Designing a minibinder against bacterial lactoylglutathione lyase

How can one small protein satisfy a surface where exposed hydrocarbon lies beside charged side chains and free backbone groups? This site on bacterial lactoylglutathione lyase poses that problem: its nonpolar patches invite burial, while its polar groups need partners if they give up water. All structures and effects below are model predictions, untested by experiment.

Target sequence: MNSSSVIKTHFILYVKDQVRSTAFYSQVLGCSPSLNVPGMTEFTLSENSILGLMPEAGIRRLLGEKLPDPALSTGIPRSEIYLLVHQPLDYHQRALRAGAVELSGLEPRDWGHRTAYSLDPDGHVLAFAEQLEAELELK

Starting binder sequence: NPYFEEDEVESGNEVEALDEDGEWVDATVYVLSFGRYSIDYDDEDIPFGYFRSYEQLKDEIRRR

Predicted complex (target, then binder):
């Protein structure tokens, strides 16, 4: 089994309102951002992973006209952020209290997790999950 | 020297920065992770500028 040589992951969300999304993710993750300046907010998720928030208006200036304008998106999701956490119900309920739209409550899934789903303020899909434990029955 | 050396650029520095039309306008620079930078223009109609390195930034900002 081989793993990639990725040193660090930044997963950057393009957002309509950096301040609102920063407040949302601060509440959901239960922590302060590790960087919060105009143009970029970063939350450390783990030693080598960062969730970033970037105003969508600026990204086309960085990448040029070949990038379709994120502000014209229909909001149809094409990805999700799937986070294995301790006590995923707590994360999910903080997201709902912060204004997330619930897609599914915390339920066992066929792939061996208990997982809840919601939409963030920009329509990004959030999932909070935990590993299901198999029970051994002594009959 | 109206331009910044790399070690002089700090988050919150008030600068003039080039807009997309090549005009110098008032802005504030911020230092991001990985030696990147954002430019927050005073004119709210101008979107944030982003630079991947000091080498890309150095001729795009200057002291007011």
């Amino acid at each position: 089994m081989n793993s990639s040589s990725v040193i660090k992951t930044h997963f950057i969300l393009y957002v309509k309102d950096q301040v609102r999304s920063t407040a949302f993710y601060s509440q959901v993750l239960g922590c302060s951002p590790s960087l919060n300046v105009p143009g970029m907010t970063e939350f450390t998720l783990s030693e080598n992973s960062i969730l970033g928030l970037m105003p969508e208006a600026g990204i086309r200036r960085l990448l040029g006209e070949k990038l379709p304008d994120p502000a014209l998106s229909t909001g149809i999701p094409r990805s999700e952020i799937y986070l294995l956490v301790h006590q995923p119900l707590d994360y999910h309920q903080r997201a709902l209290r912060a204004g997330a739209v619930e897609l599914s409550g915390l339920e066992p899934r066929d792939w061996g997790h208990r997982t809840a789903y919601s939409l963030d303020p920009d329509g990004h899909v959030l999932a909070f999950a935990e590993q299901l434990e198999a029970e051994l029955e002594l009959k | 020297n109206p331009y910044f050396e790399e070690d002089e650029v700090e988050s919150g520095n008030e600068v003039e920065a080039l807009d997309e039309d090549g005009e110098w306008v008032d802005a504030t620079v911020y230092v991001l992770s990985f030696g990147r930078y954002s430019i927050d223009y005073d004119d709210e109609d101008i979107p944030f500028g982003y630079f991947r390195s000091y080498e890309q930034l150095k001729d795009e900002i200057r002291r007011r």

The 64-residue binder meets the target with strands and loops. Edits always refer to the binder. Each round is compared with the parent sequence, the best design so far, and its edits carry forward only if they improve on it.

Round 1. What do Asp40→Tyr and Tyr41→Gln do in the third strand? Computed binding goes down sharply. In the parent sequence, Asp40 rests against target Pro38, while Tyr41 both lies against and hydrogen-bonds to target Arg61. The variant cannot be placed reliably. Glutamine can hydrogen-bond but lacks a ring, which may matter, though the added bulk at 40 could also be responsible.

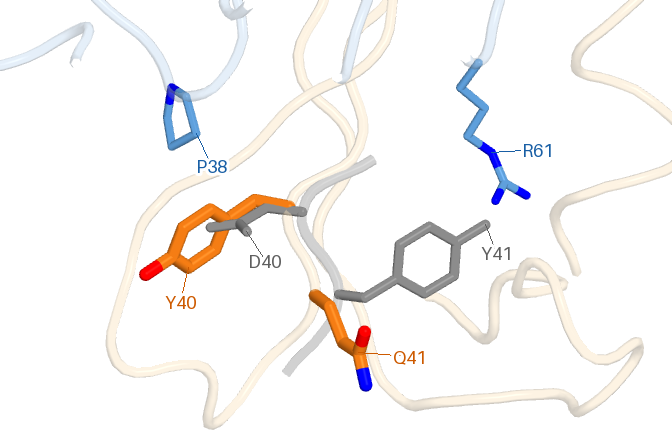
Asp40→Tyr and Tyr41→Gln near Pro38 and Arg61, with old side chains gray, new ones orange and target residues blue. In every panel, a dashed line is a polar contact in that particular model; the description keeps to bonds found in a majority of the models.

Round 2. How do Val31→Asn and Ser38→His fare? The predicted effect is strongly negative. Val31, in the second strand, only grazes target Leu35, but Ser38, in the third, hydrogen-bonds to the backbone of target Pro38. The variant's position is uncertain. Histidine may be too large for serine's short-range bond, and asparagine generally suits strands less well than valine.

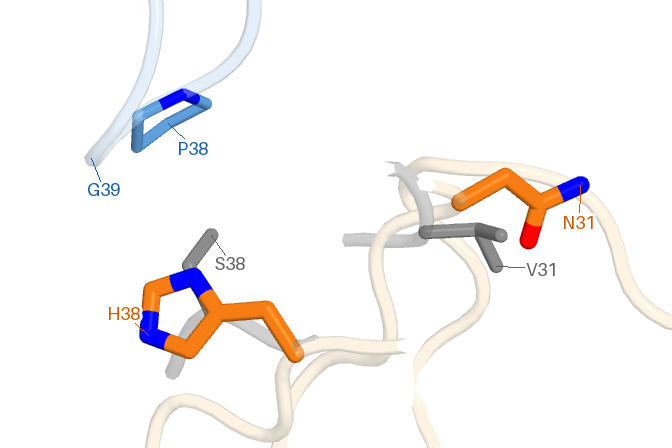
Ser38→His and Val31→Asn, with target Pro38 and Gly39.

Round 3. What follows from Ser33→Thr in the second strand and Phe48→Tyr in a loop? The variant is a poorer predicted binder. Thr33 keeps serine's hydrogen bond to target Glu42 and adds packing there. Tyr48 covers target Pro38, Gly39 and Pro55, as phenylalanine does. These contacts do not explain the decline.

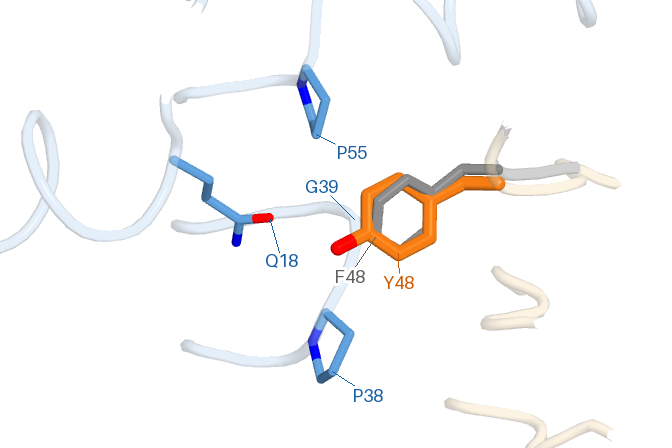
Phe48→Tyr, with target Gln18, Pro38, Gly39 and Pro55.

Round 4. What about the loop edits Phe48→Leu and Arg52→Met? The pair is predicted to be neutral and is not kept. Leu48 retains phenylalanine's partners, and Met52 settles against target Leu62, which arginine only brushes. Elsewhere, binder Leu18 loses its backbone hydrogen bond to target Arg61, Glu20 its packing against Arg61, and Pro47 its contact with target Ala57. Gains and losses may cancel.

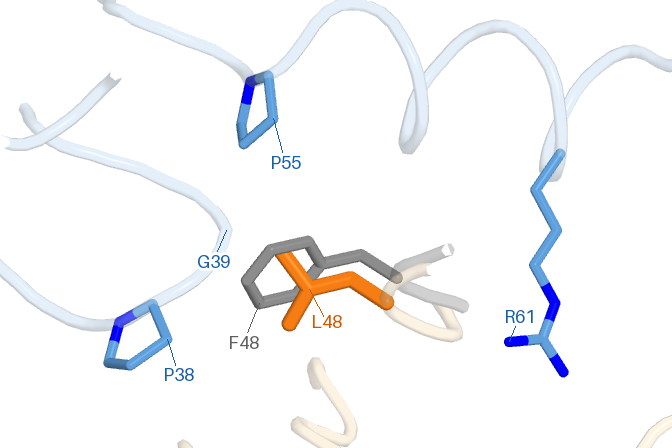
Phe48→Leu, with target Pro38, Gly39, Pro55 and Arg61.

Round 5. How does the design respond to Glu20→Tyr and Ser33→Val? Computed binding falls steeply, with no dependable placement on the target. Loop residue Glu20 normally lies against target Arg61 and forms a salt bridge with it, while Ser33 hydrogen-bonds to target Glu42. Tyrosine lacks the charge and valine the hydroxyl, so either loss could contribute.

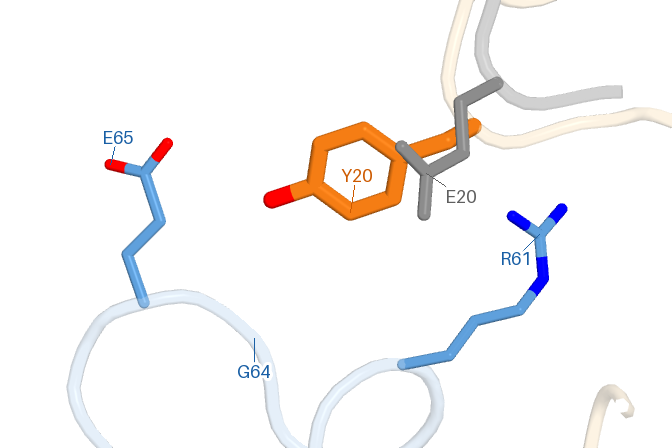
Glu20→Tyr, with target Arg61, Gly64 and Glu65.

Round 6. What happens with Glu20→Asp and Phe48→Pro? The pair is predicted to be deleterious, and the modelled arrangement is too uncertain to reveal new contacts. Aspartate keeps the charge that pairs with target Arg61. Proline, however, constrains the loop and offers less surface to target Pro38, Gly39 and Pro55, making it the likelier cause.

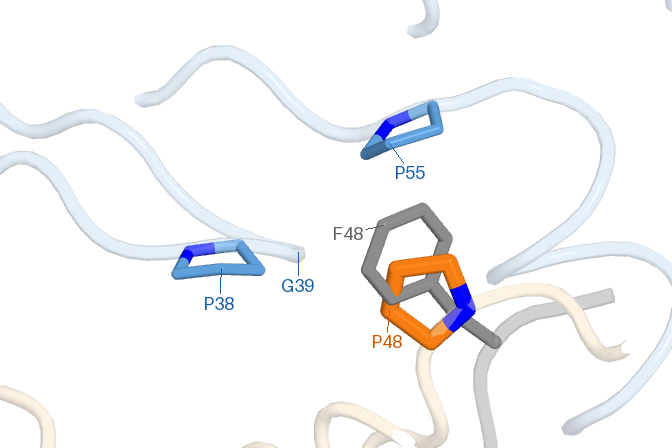
Phe48→Pro, with target Pro38, Gly39 and Pro55.

Round 7. And if Glu20→Asp accompanies Phe34→Tyr? Computed binding goes up, and this becomes the parent sequence. Loop residue Tyr34 keeps phenylalanine's contact with target His10 and adds a hydrogen bond, a plausible benefit of its hydroxyl. Asp20 preserves the salt bridge to target Arg61 without glutamate's packing. Binder Pro47 gains packing against Arg61, while Leu18 loses its backbone bond there. Neither edit can be credited alone.

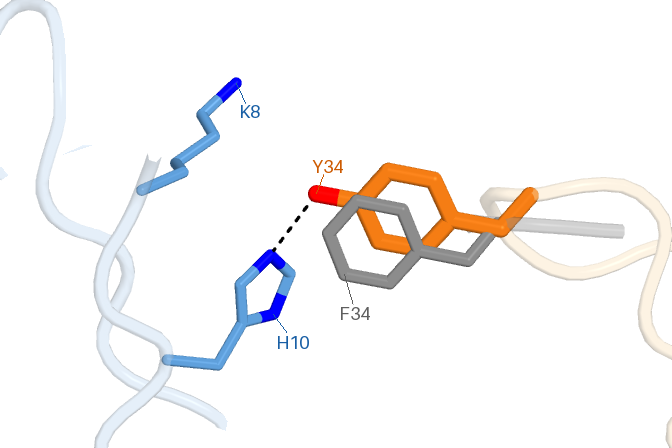
Phe34→Tyr, with target Lys8 and His10.

Round 8. What comes of Val31→Phe and Arg52→Asp? The predicted effect is strongly positive, and both edits enter the parent sequence. The contacts offer no explanation: position 31 only skims target Leu35 and Val37 before and after, neither residue at 52 makes lasting contact here, and binder Leu32 loses packing against target Met40. Changes in the binder's own fold or charge might be responsible.

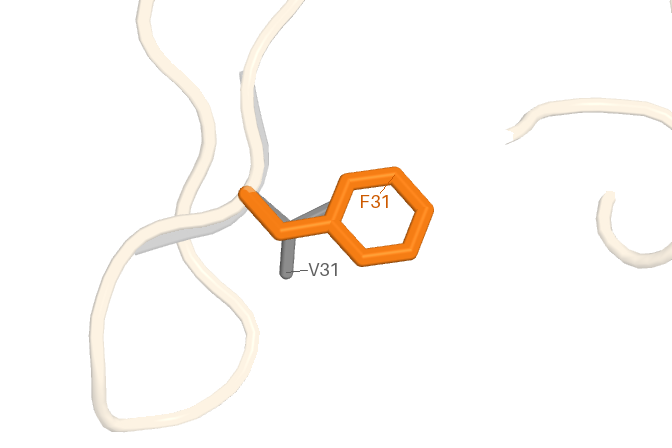
Val31→Phe, with no target residue near enough to be drawn.

Round 9. How do Leu18→Ala in the first strand and Pro47→Asn in a loop compare? Computed binding goes down. Position 18 remains at the fringe of target Arg61. Asn47, like proline, touches target Ala57 and Arg61 and bonds to Arg61 through its backbone. With contacts unchanged, lost loop rigidity or weaker internal packing is a possible cause.

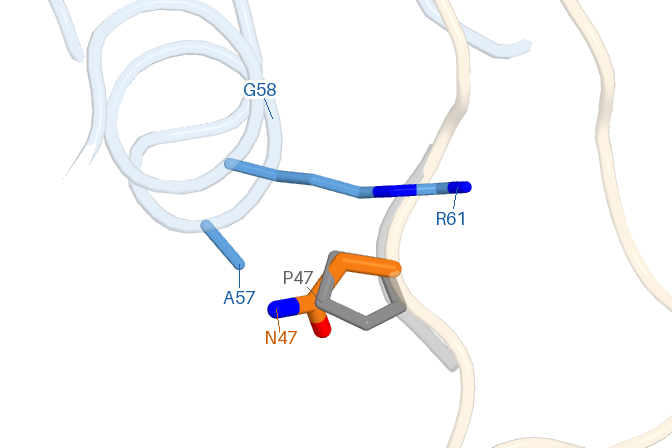
Pro47→Asn, with target Ala57, Gly58 and Arg61.

Round 10. What is the effect of Leu32→Gln with Phe48→Tyr? The result is a poorer predicted binder. In the second strand, Leu32 lightly touches target Leu35, Val37 and Met40; glutamine makes firmer contact with Met40 but brings a polar amide to a greasy patch. Tyr48 again keeps phenylalanine's partners. Its hydroxyl may be unwelcome, although neither round with Tyr48 isolates it.

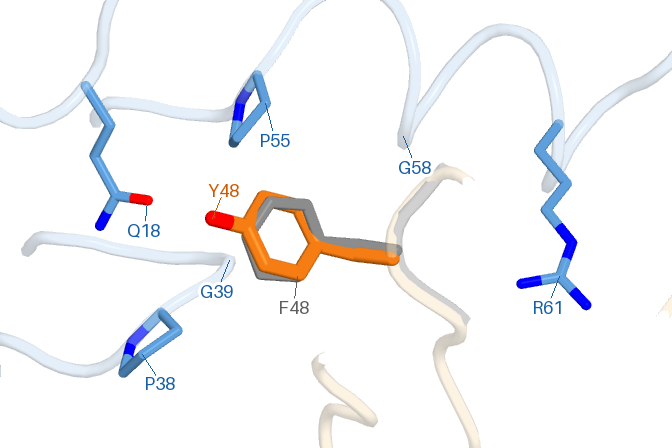
Phe48→Tyr, with target residues including Pro38, Gly39, Pro55 and Arg61.

Round 11. What if Asp20→Glu and Phe31→Val restore two starting residues? Computed binding drops markedly. Yet Glu20 keeps the salt bridge and regains packing against target Arg61, Val31 stays peripheral, and binder Leu32 recovers target Met40. The contacts do not account for the drop, but it suggests that Asp20, Phe31 or both matter beyond what Tyr34 and Asp52 supply.

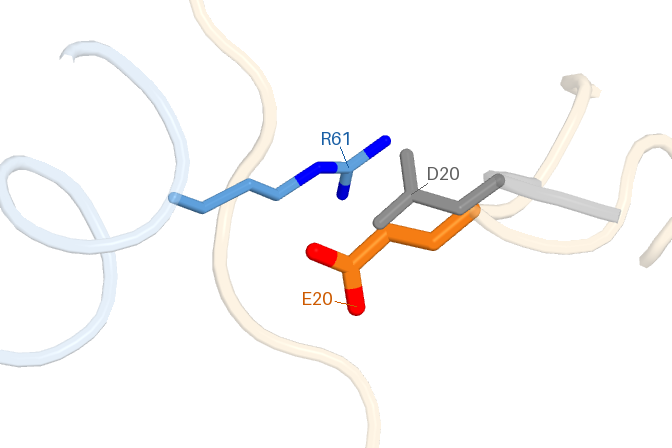
Asp20→Glu, with target Arg61.

Round 12. Where do Leu32→Phe and Phe48→Val lead? Their predicted effect is negative. Phe32 presses against target Leu35 and Met40 more fully than leucine, while Val48 keeps target Pro38 and Gly39 but no longer reaches Pro55. Valine may be too short to span that patch, or the ring at 32 may carry its own cost.

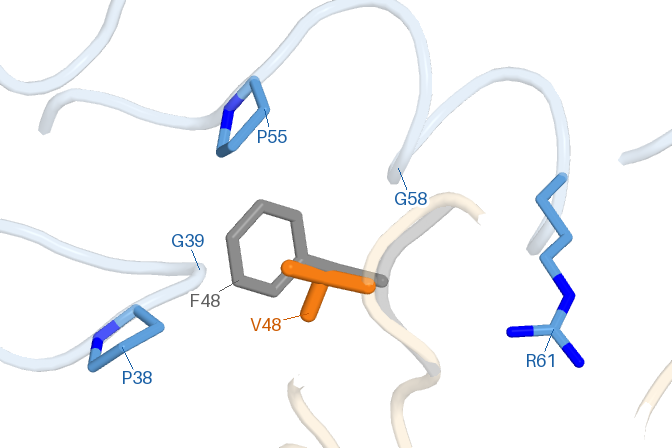
Phe48→Val, with target residues including Pro38, Gly39 and Pro55.

Round 13. How do Tyr34→Phe and Phe48→Pro perform together? They are predicted to be deleterious. Phe34 touches target Lys8 and His10 but cannot make tyrosine's hydrogen bond to His10. Pro48 keeps target Pro55 and gains Gly58 while leaving Pro38 and Gly39. Both the missing bond and the uncovered surface are plausible causes.

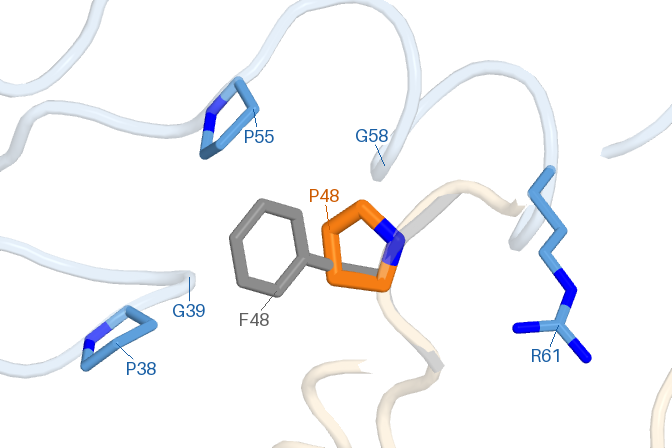
Phe48→Pro, with target Pro38, Gly39, Pro55, Gly58 and Arg61.

Round 14. What results from Tyr41→Asn with Phe48→Leu? The variant is a much poorer predicted binder, with no well-defined position on the target. Leu48 belongs to a neutral pair in round 4, so suspicion falls on losing Tyr41, though the background differs. As in round 1, an amide seems unable to replace the ring and hydroxyl that engage target Arg61.

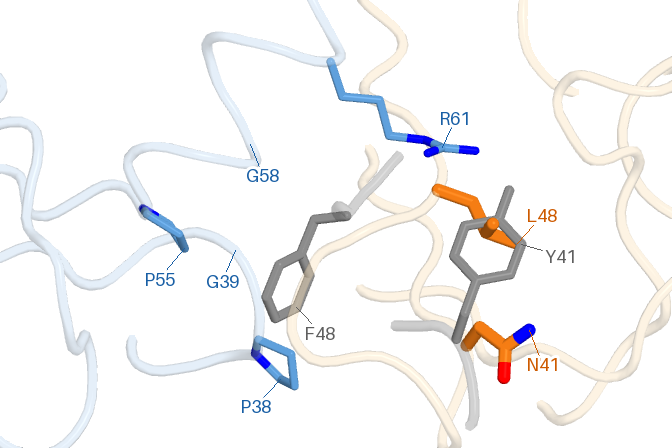
Phe48→Leu and Tyr41→Asn, with target residues including Pro38, Pro55 and Arg61.

Round 15. What do Leu32→Phe and Gly35→Asp bring? Computed binding goes down substantially. Phe32 again makes fuller contact with target Leu35 and Met40, and binder position 35 has no persistent partner either way. The interface leaves the loss unexplained. The loop may need glycine's backbone freedom, but Phe32 also features in round 12's decline.

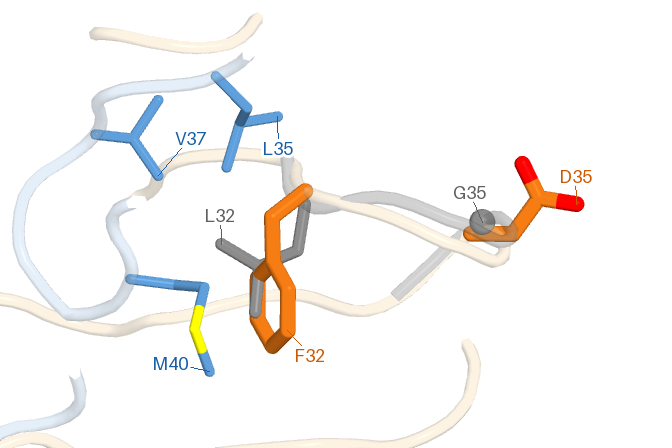
Leu32→Phe and Gly35→Asp, with target Leu35, Val37 and Met40.

Round 16. How do Asp19→Leu in the first strand and Gly49→Pro in the fourth affect the design? They are predicted to be strongly deleterious. Both original residues just reach target Arg61. Pro49 now lies against it, but Leu19 loses touch and binder Asp20 loses its salt bridge. The new packing seems a poor trade for that charge pair, and proline may also distort the strand.

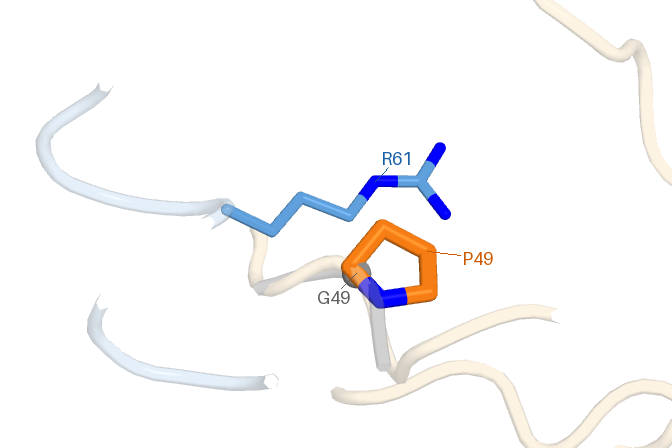
Gly49→Pro, with target Arg61.

Round 17. What happens with Leu18→Gln and Pro47→Leu? The predicted effect is large and negative. Gln18 loses leucine's faint contact with target Arg61, while Leu47 retains proline's contacts with target Ala57 and Arg61. Binder Phe48 gains a backbone hydrogen bond to Arg61, but Tyr41 loses its own bond to that residue. Disturbing the arrangement around the arginine may explain the decline.

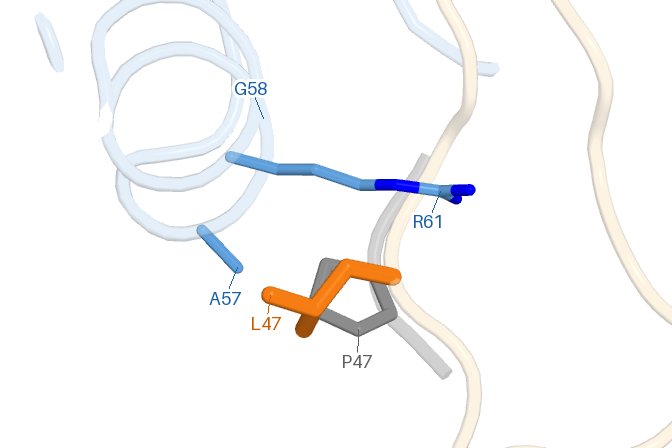
Pro47→Leu, with target Ala57, Gly58 and Arg61.

The best design overall comes from round 8 and carries Glu20→Asp, Val31→Phe, Phe34→Tyr and Arg52→Asp. It is a far better predicted binder than the starting design, and its interface is modelled with confidence.

Final binder sequence: NPYFEEDEVESGNEVEALDDDGEWVDATVYFLSYGRYSIDYDDEDIPFGYFDSYEQLKDEIRRR

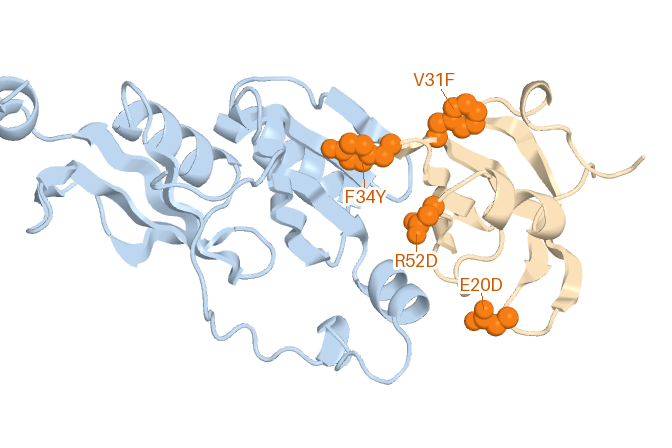
The final complex, with the target pale blue, the binder pale orange and side chains that differ from the start as orange spheres.

The predictions favor surrounding target Arg61 with an acid at binder position 20, tyrosine at 41 and the backbone of Pro47. They favor a broad nonpolar side chain at 48, preferably phenylalanine, across target Pro38, Gly39 and Pro55. Binder Tyr30 and Asp40 also cover Pro38, while Tyr50 bonds to the Gly39 backbone and touches target Met54 and Gly58, although positions 30 and 50 are never varied. Small hydroxyl side chains suit binder positions 33 and 38, facing target Glu42 and the Pro38 backbone, and tyrosine at 34 suits target His10. Phe31 and Asp52 are favored as a pair despite making little contact.

Since every round combines two edits, individual preferences remain inferences. The predictions weigh against amides at 41, proline or valine at 48, replacing Pro47 or the glycines at 35 and 49, and adding packing at the expense of the polar bonds to target Arg61.